An antibody Fv against a bacterial capsid cement protein

The target is a capsid cement protein from Bacteria: MITAPPQLQANGNIYPSRFVMVDPSDNAKCIQATANAKVIGVSQVGTNYPPITDSSITVAGYAAIDGQNVELHTLGQVCHVEAGDVFAAGDYLKSDGDGKAIKIATTGTTLQRYGAQALEAATAAGQKIRCYIMPGSERPAIA
The starting binder is an antibody Fv (H: heavy chain, L: light chain, each numbered sequentially): VH: EVQLVQSGAEVKKPGESLKISCKGSGYDFTEYWIGWVRQMPGKGLEWMGIIDAFVLQIRYSPSFQGQVTISADKSISTAYLQWSSLKASDTAMYYCARVGPSGYMFKFWGQGTLVTVSS VL: DIQMTQSPSSLSASVGDRVTITCRASQSIKKYLNWYQQKPGKAPKLLIYAADYLESGVPSRFSGSGSGTDFTLTISSLQPEDFATYYCQQRLRFPLTFGQGTKVEVK

Here is the predicted structure of the unmutated complex.
């Protein structure tokens, strides 16, 4: 089932392919997710590219700038998310401090709030990897 | 592992120029902003301005517009705060802080640079 | 500009006391409010963000409340390391502004 993306405005700027959460200061807005946050989706490739001024093409830019509606990949979609560390295909992924995807903890006492499941491995931070968006939570096994 | 390391304390005379630095490490410098905060002796915190290290845009507090210059050098992950002509009233502690472009969060701070301006 | 006013400017307290510090914004800032702790010669430390969210690594005796214009920082049982100056800060709109600070001193 395909659902419409949420209509939330960015508070500040959001990079592409990052986990996004509802802004805790204003529920009409969203921000790049913080560490282990309850996420609502992954930001899409944005329209805020710098102008192309020579033969090289720069694709760096924000997915949204302050006040813009944020286009999100949401529950049940496959998209790319930026890796914050290495992980394997099949791993459940939570947000790090920058909205990048990291594997949830498998030990400890902290409830793990994942946003996606990896569909391919990440071999280094910064890679954009395919994931299936499925927000949820898991308490790690007692070590 | 996120660190902001500021340049050392400065003792200056009125009319001299000064440029102090804030070097970020342990993160992608261009993904965050750097904010500068002044604290005069025995006084509270005052926001001076921020620089977006990605596009090098600067927003100054009105109280500091035209009084200081904020800049950054992406190639060495360093932000700067500078005066062309110091006044005795510029005597203060100056902090840099990493500011998330999303949500404007001041989580990580430098150790501070004490600037003393006296004859 | 949004003015932030803290009360009291200073207070004396003993270890174990419940301490309450207030912060008032000149206009609604929803929950765009942070609390910081600063000890002499040290950089400020973020305690509370979004009015009532506790920052990682901050002891649970600290709590925040409020929305709109009136906000409160509470220390449920003051510890020796809690003697410091506390600042509120709005982050709704530039210029970002701080309260003038509240110094918590040994009684």
């Amino acid at each position: 089932m395909i659902t419409a993306p949420p209509q939330l405005q960015a508070n500040g700027n959001i990079y592409p392919s990052r986990f996004v959460m509802v802004d805790p200061s204003d529920n009409a807005k969203c921000i790049q997710a913080t560490a282990n946050a309850k996420v609502i989706g992954v930001s899409q490739v944005g329209t805020n590219y710098p102008p192309i001024t020579d033969s090289s093409i720069t694709v760096a830019g924000y997915a949204a700038i302050d006040g813009q509606n944020v286009e999100l990949h949401t529950l049940g979609q496959v998209c790319h998310v930026e890796a914050g560390d290495v992980f394997a295909a099949g791993d459940y992924l939570k947000s790090d401090g920058d909205g990048k995807a990291i594997k949830i903890a498998t030990t400890g006492t902290t409830l793990q709030r994942y946003g996606a499941q990896a569909l391919e491995a990440a071999t280094a931070a910064g890679q954009k990897i395919r994931c299936y968006i499925m927000p949820g939570s898991e308490r790690p096994a007692i070590a | 592992e996120v660190q902001l390391v500021q340049s050392g304390a400065e003792v200056k005379k009125p009319g001299e120029s000064l440029k102090i630095s804030c070097k970020g490490s342990g993160y992608d410098f261009t993904e965050y902003w750097i904010g500068w905060v002044r604290q005069m002796p025995g006084k509270g915190l005052e926001w001076m301005g921020i620089i977006d290290a990605f596009v090098l845009q600067i927003r100054y507090s009105p109280s500091f517009q035209g009084q200081v210059t904020i800049s950054a050098d992406k190639s060495i992950s360093t932000a700067y705060l500078q005066w062309s002509s110091l006044k005795a009233s510029d005597t203060a502690m100056y902090y840099c802080a990493r500011v998330g472009p999303s949500g404007y969060m001041f989580k990580f701070w430098g150790q501070g640079t004490l600037v003393t301006v006296s004859s | 500009d949004i003015q932030m006013t803290q009360s009291p400017s200073s207070l004396s307290a003993s270890v174990g006391d419940r301490v309450t510090i207030t912060c008032r914004a000149s206009q609604s800032i929803k929950k765009y409010l942070n609390w910081y702790q600063q000890k002499p010669g040290k950089a400020p430390k973020l305690l509370i963000y979004a009015a009532d969210y506790l920052e990682s690594g901050v002891p649970s005796r600290f709590s925040g409340s409020g929305s709109g214009t009136d906000f409160t920082l509470t220390i449920s049982s003051l510890q020796p390391e809690d003697f410091a100056t506390y600042y509120c800060q709005q982050r709704l709109r530039f210029p970002l502004t701080f309260g003038q600070g509240t110094k918590v001193e040994v009684k």
The structures here are modelled, and every effect on binding is likewise a computed judgement, drawn from how a structure prediction model rated the interface, not a measurement.

The H:S102K, L:A50G form of the binder was predicted to grip the target far less tightly, so the starting design remained the parent. H:S102, in CDR-H3, had paired with N13 through its backbone, lain against I31 and Q32, and hydrogen-bonded through its side chain to the backbone of Q32. L:A50, in CDR-L2, had rested on P24. With both swaps the model found no placement it could trust. A long, charged lysine probably suits the small serine's site poorly, though the two swaps were not separated.

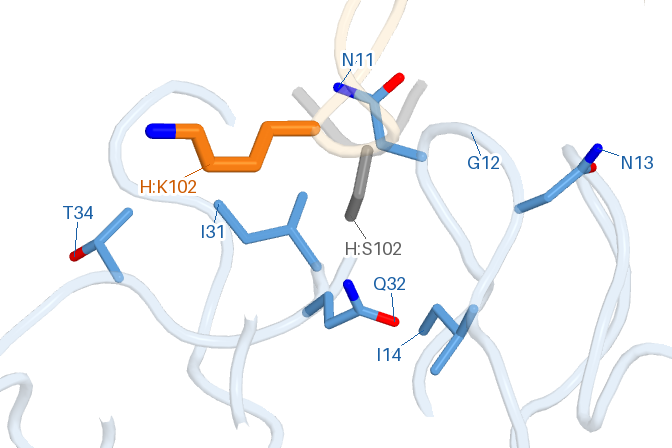
Close-up of H:S102K, with the old side chain in gray, the new one in orange and target residues including N13, I31 and Q32 in blue. The close-ups each come from a single predicted structure, whose polar contacts are dashed; the text counts only contacts that most of the models share.

Once the H:T30A, H:G103P, H:Y104R variant was adopted, the binder was predicted to bind the target more tightly, and all three swaps passed into the parent. H:T30, in CDR-H1, had given a backbone hydrogen bond to Y15, and alanine kept only a faint contact there. In CDR-H3, H:G103 lost its backbone pairing with N11, but proline lay against I31 and T34. H:Y104 had touched G12; arginine instead formed a salt bridge with D66. That pairing of opposite charges may have helped, but the gain belongs to the set.

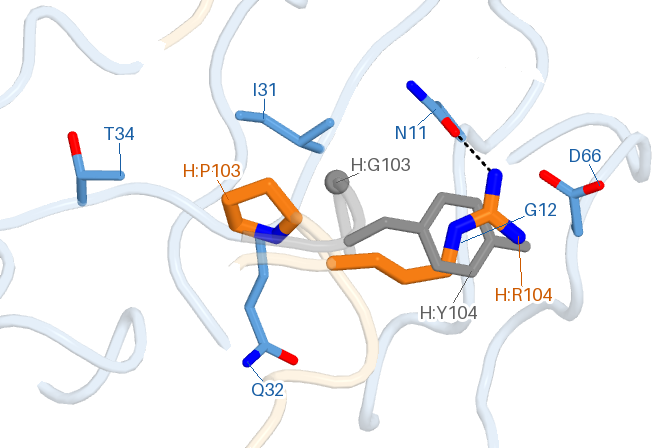
Close-up of H:G103P and H:Y104R, with N11, G12, I31, Q32, T34 and D66 of the target.

For the binder carrying L:K31N and L:Y32F, the association with the target was predicted to be strongly disfavored relative to the parent, which was kept. Both residues sit in CDR-L1. L:K31 had met S25, partly through a backbone hydrogen bond. L:Y32 had lain across N11, D23, S25 and D26 while hydrogen-bonding to N11 and D23. The variant gave no dependable pose. Phenylalanine keeps the ring but lacks the hydroxyl, so the loss of polar contact is a plausible cause, with L:K31N a possible contributor.

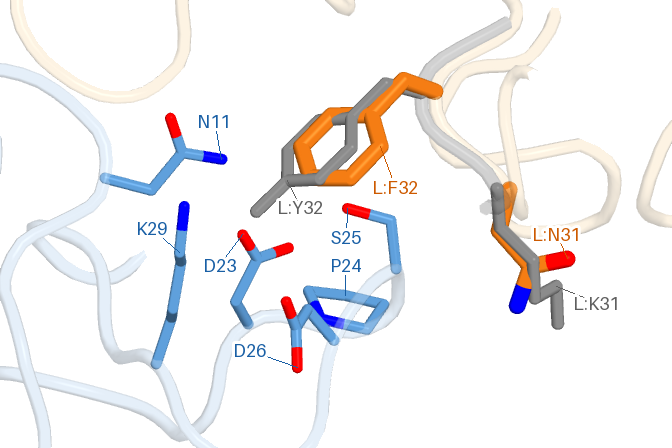
Close-up of L:Y32F and L:K31N, with target residues including N11, D23, S25 and D26.

For the H:F54K, H:R104Q, L:K30S variant, binding to the target probably deteriorated badly, and the parent stood. H:F54, in CDR-H2, had covered Y15, A60, G61 and Y62. H:R104 had bridged to D66, and L:K30, in CDR-L1, to D26. No reliable pose emerged to show what replaced these contacts. Glutamine and serine carry no charge, so neither could restore its salt bridge, which may explain part of the decline.

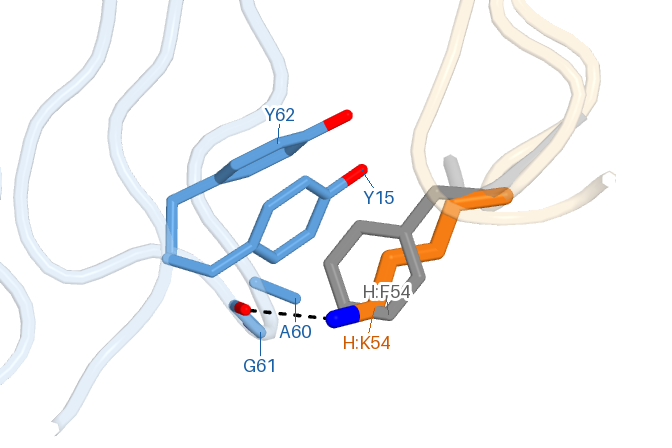
Close-up of H:F54K, with Y15, A60, G61 and Y62 of the target.

A change was made to the binder: H:L56D with H:G100S. The predicted outcome for binding was an improvement, and both swaps joined the parent. Neither H:56, in CDR-H2, nor H:100, in CDR-H3, held a steady contact with the target before or after. Elsewhere, H:S102 regained its backbone pairing with N13 and H:R104 came to rest on G12, while H:F54 lost A60, H:P103 lost T34 and L:Y32 lost its hydrogen bond to N11. These mixed shifts do not clearly explain the gain.

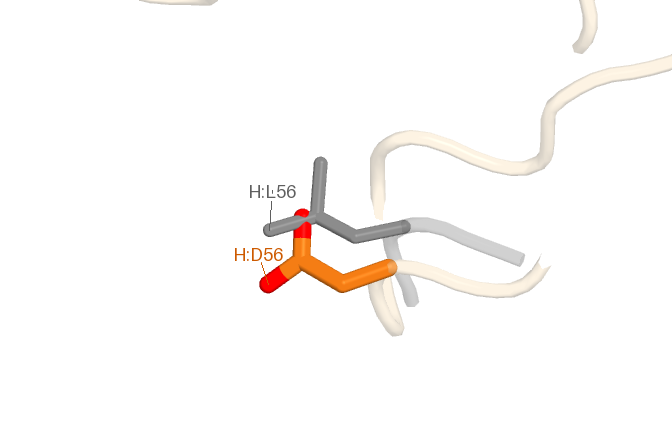
Close-up of H:L56D, where no target residue is close enough to be drawn.

The H:Y32H, H:S102E, L:Y32H, L:R91N form of the binder was predicted to grip the target less tightly, and the parent was retained. H:H32 kept the hydrogen bond to D98 but not the tyrosine's packing. H:E102 still met N11, G12 and I31, yet the backbone pairing with N13 was gone. L:H32 touched only S25, and L:N91, in CDR-L3, lost the arginine's hydrogen bond to S25. Histidine's smaller ring probably covers less of the target than tyrosine, but four swaps share the result.

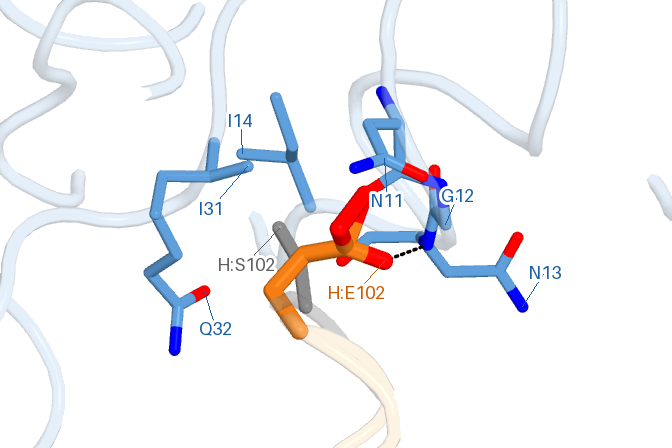
Close-up of H:S102E, with target residues including N11, G12, N13, I31 and Q32.

Once the H:Y32H, H:R104S, L:Y32W variant was adopted, the binder was predicted to bind the target much more loosely; the parent was unchanged. The parent's H:Y32 had met D98, H:R104 had bridged to D66 and hydrogen-bonded to N11, and L:Y32 had combined broad contact with a hydrogen bond to D23. The model could not place the variant with confidence. Serine is short and uncharged, so it cannot replace arginine's salt bridge, a likely but unisolated cost.

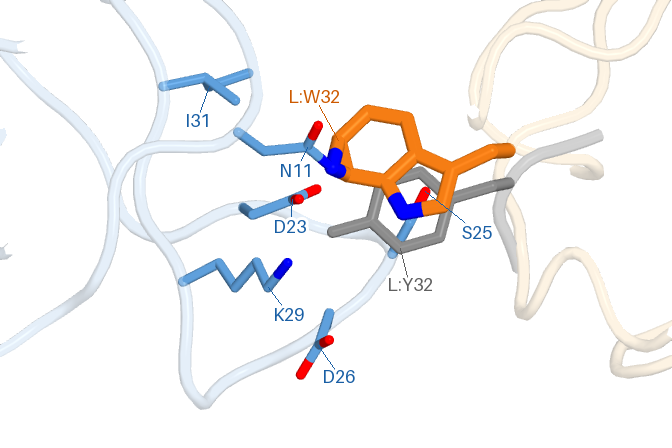
Close-up of L:Y32W, with target residues including N11, D23, S25 and D26.

For the binder carrying H:D52E, H:F54E, L:P95T and L:L96S, the association with the target was predicted to be favored over the parent, and the four swaps were carried forward. In CDR-H2, H:E52 kept the hydrogen bond to Y62 and also packed against it, perhaps because glutamate is longer than aspartate. H:E54 gave up phenylalanine's contacts with Y15, G61 and Y62, keeping a slight one with A60. L:95 and L:96, in CDR-L3, had no steady contact either way. Nearby, L:F94 reached D66 while L:R91 lost its hydrogen bond to S25.

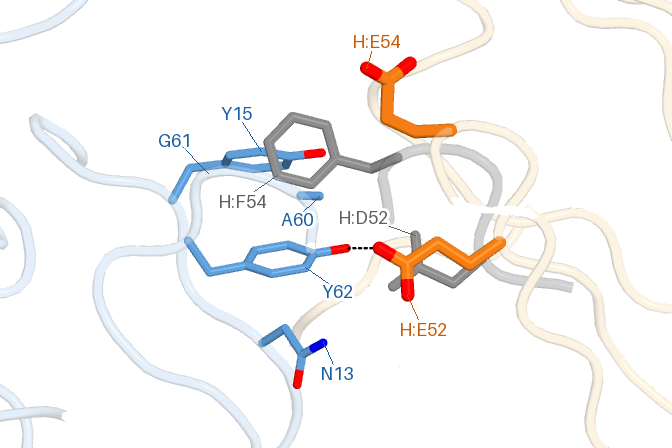
Close-up of H:D52E and H:F54E, with N13, Y15, A60, G61 and Y62 of the target.

For the H:E31D, H:E52Y, L:F94L variant, binding to the target probably deteriorated sharply, leaving the parent in place. H:E31 had formed salt bridges with R18 and K100 despite lying near the like-charged E82. Aspartate still met Y15 but made neither bridge, plausibly because it is shorter. H:Y52 held Y62 and added a hydrogen bond to Y15, whereas L:L94 lost D66. H:W33, in CDR-H1, also lost its contacts with N13 and Y62.

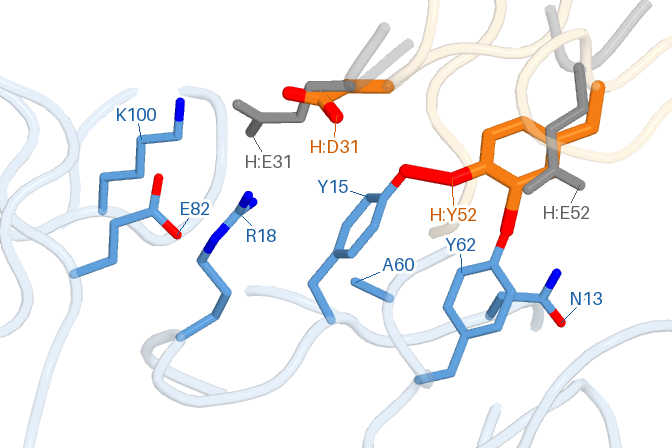
Close-up of H:E31D and H:E52Y, with target residues including Y15, R18, Y62, E82 and K100.

A change was made to the binder: H:R98Y, H:P103T, L:Y32E and L:Y49H. The predicted outcome for binding was a steep decline, and the parent was kept. H:R98, in CDR-H3, had bridged to D98, and tyrosine made no steady contact. H:T103 still met I31, and L:H49, in the framework, kept only the faint touch on P24 and T34 seen before. L:E32 hydrogen-bonded to N11 and S25 but brought its negative charge close to D23, where repulsion probably counted against it.

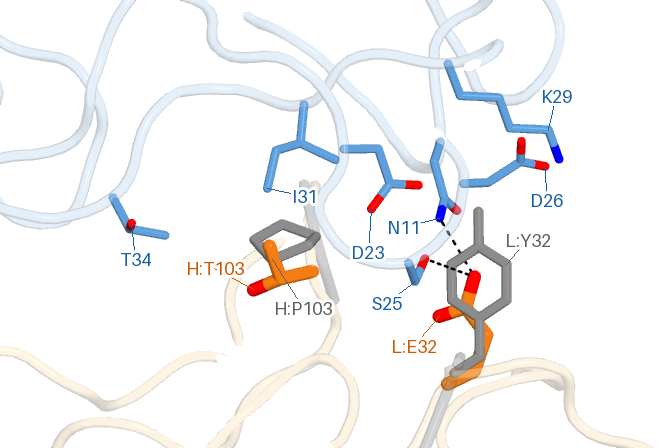
Close-up of L:Y32E and H:P103T, with target residues including N11, D23, S25, I31 and T34.

The H:P101Y, L:K31L form of the binder was predicted to grip the target far less tightly, so the parent held. H:P101, in CDR-H3, had paired with N13 through its backbone and packed against N13 and Y62. L:K31 had both packed on S25 and bonded to it through its backbone. No trustworthy pose showed the new contacts. Tyrosine is much bulkier than proline and may have crowded this close contact, though L:K31L could also have contributed.

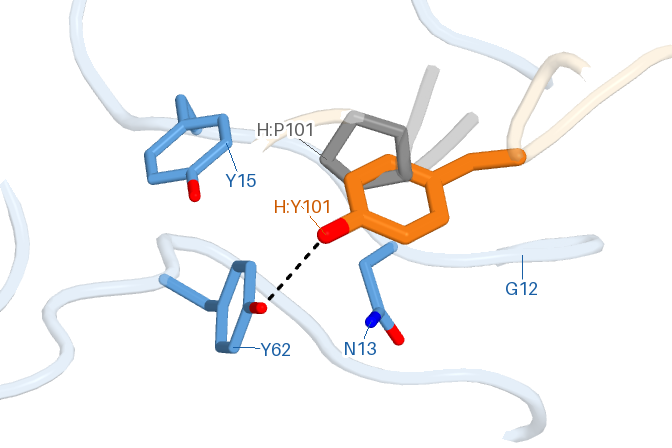
Close-up of H:P101Y, with G12, N13, Y15 and Y62 of the target.

Once the H:V55L, H:R104T, L:Y49T variant was adopted, the binder was predicted to bind the target much more loosely, and nothing was carried forward. H:V55, in CDR-H2, had nestled against T58, V59 and A60; leucine shifted to P50. H:T104 lost every steady contact of the arginine, including the bridge to D66, and L:T49 lost the faint touch on P24 and T34. Threonine's lack of charge may account for some of the loss.

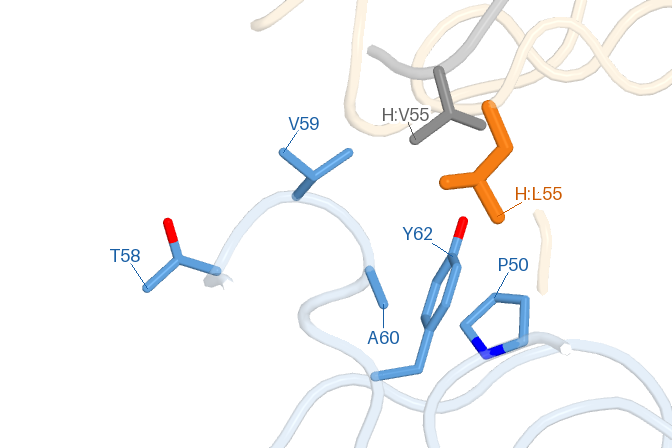
Close-up of H:V55L, with P50, T58, V59, A60 and Y62 of the target.

For the binder carrying L:K30Y and L:Y53K, the association with the target was predicted to be disfavored relative to the parent, which remained. L:K30 had packed against D26 and bridged to it; tyrosine only brushed S25. In CDR-L2, L:K53 still rested on P24, as the tyrosine had. The missing positive charge opposite D26 is therefore a reasonable suspect, although the pair was never split.

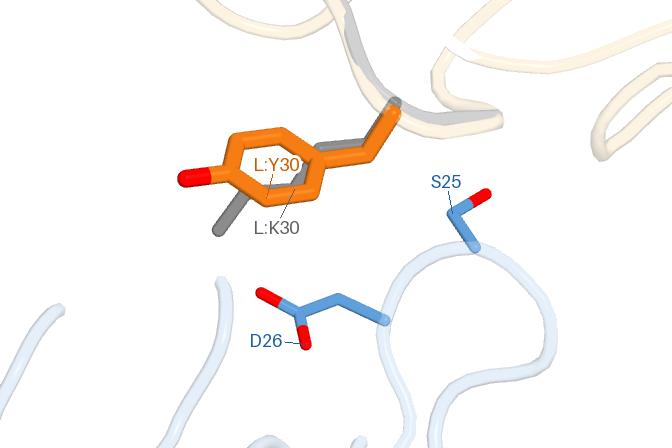
Close-up of L:K30Y, with S25 and D26 of the target.

For the H:E31K, H:Y32W, L:Y32P, L:Y53L variant, binding to the target probably deteriorated greatly, and the parent survived. The swaps touched H:E31's bridges to R18 and K100, H:Y32's hydrogen bond to D98, L:Y32's broad contact and L:Y53's packing on P24. No dependable pose resulted. Lysine at H:31 would set a positive charge opposite two others, a likely source of repulsion, but the other three swaps cannot be excluded.

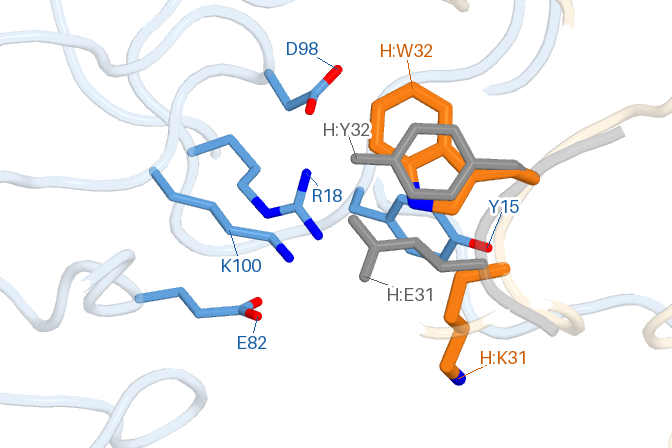
Close-up of H:E31K and H:Y32W, with the variant laid onto the earlier design's pose and Y15, R18, E82, D98 and K100 of the target drawn.

A change was made to the binder: H:V55P with L:Y32K. The predicted outcome for binding was a decline, so neither swap was kept. H:P55 lost valine's contacts with T58, V59 and A60. L:K32 formed a salt bridge with D23 and a hydrogen bond to S25, but no longer packed across N11, D23, S25 and D26. The new charge pairing evidently did not offset the combined losses in the prediction, perhaps because lysine lacks tyrosine's broad ring.

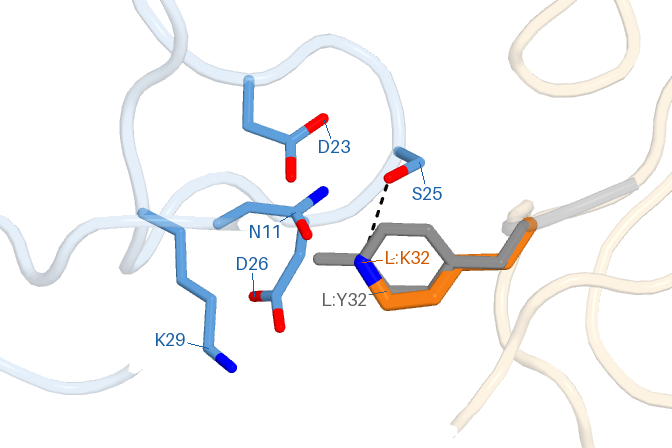
Close-up of L:Y32K, with N11, D23, S25, D26 and K29 of the target.

The H:P101A, H:S102G form of the binder was predicted to grip the target far less tightly, and the parent was left as it was. H:A101 kept only a slight contact with N13, losing the backbone pairing and Y62. H:S102 had hydrogen-bonded through its side chain to the backbones of N11 and Q32; glycine merely grazed N11 and I31. Having no side chain, glycine could not make those bonds, which probably contributed.

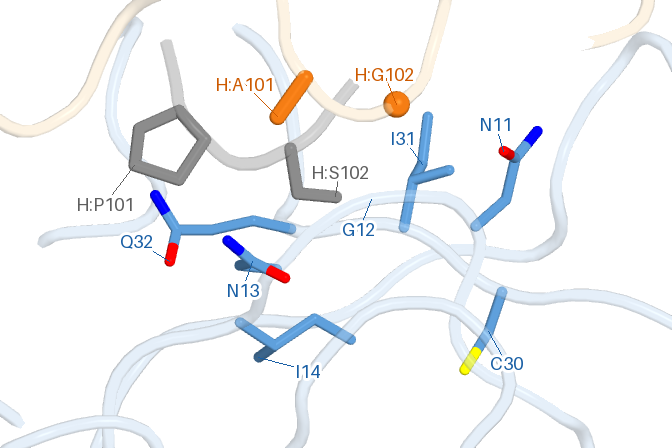
Close-up of H:S102G and H:P101A, with target residues including N11, G12, N13, I31 and Q32.

Once the H:V55Y, H:R104Y, L:Y32R, L:F94I variant was adopted, the binder was predicted to bind the target much more loosely, so the parent stayed. The parent's valine had met T58, V59 and A60, its arginine D66 and N11, its light-chain tyrosine N11, D23, S25 and D26, and its phenylalanine D66. The model offered no pose firm enough to compare. Tyrosine at H:104 cannot supply the positive charge that faced D66, one probable loss among four swaps.

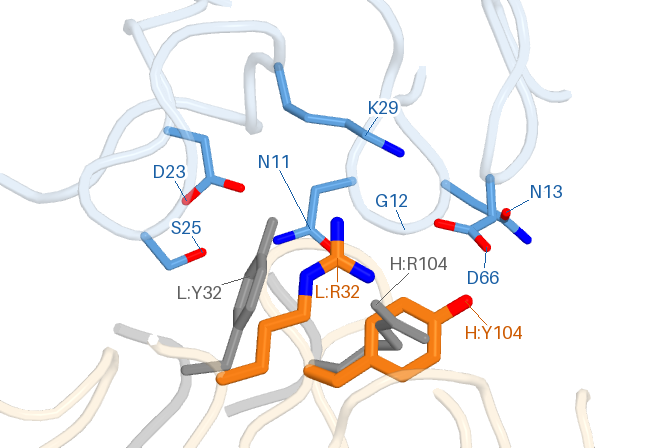
Close-up of L:Y32R and H:R104Y, with target residues including N11, G12, N13, D23 and D66.

The overall best was thus the parent formed by H:D52E, H:F54E, L:P95T and L:L96S, on top of H:T30A, H:G103P, H:Y104R, H:L56D and H:G100S. It was predicted to bind far better than the starting design, with moderate confidence in its modelled interface.

Final binder: VH: EVQLVQSGAEVKKPGESLKISCKGSGYDFAEYWIGWVRQMPGKGLEWMGIIEAEVDQIRYSPSFQGQVTISADKSISTAYLQWSSLKASDTAMYYCARVSPSPRMFKFWGQGTLVTVSS VL: DIQMTQSPSSLSASVGDRVTITCRASQSIKKYLNWYQQKPGKAPKLLIYAADYLESGVPSRFSGSGSGTDFTLTISSLQPEDFATYYCQQRLRFTSTFGQGTKVEVK

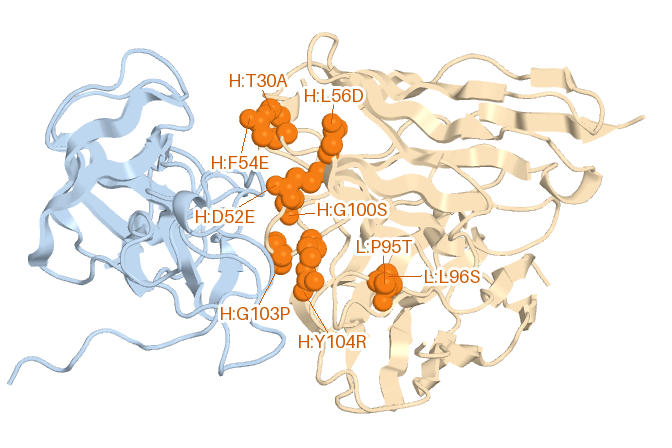
The whole final complex, with the target in pale blue, the binder in pale orange and the side chains that differ from the start shown as orange spheres.

For this target, the predictions favor a binder that matches charge closely. Positive side chains suit H:104 opposite D66, H:98 opposite D98 and L:30 opposite D26, while H:31 calls for a glutamate to meet R18 and K100. Every variant that removed one of these charges from the parent was predicted to be worse, though always alongside other swaps. Lysine at H:31 and glutamate at L:32 are best avoided, since each puts like charges together.

Shape and polarity matter as well. L:32 favors tyrosine, which joins a broad ring to a hydroxyl; none of its seven replacements appeared in an improved variant. H:32 also favors tyrosine, near D98. At H:102 a small serine is favored over lysine, glutamate or glycine, and at H:101 proline over tyrosine or alanine, keeping CDR-H3 close to N11, N13 and Q32. H:55 favors valine beside T58, V59 and A60. H:52 suits glutamate against Y62, and H:54 can evidently be glutamate despite its few contacts. Because every variant combined swaps, these remain preferences for single positions, not proven rules.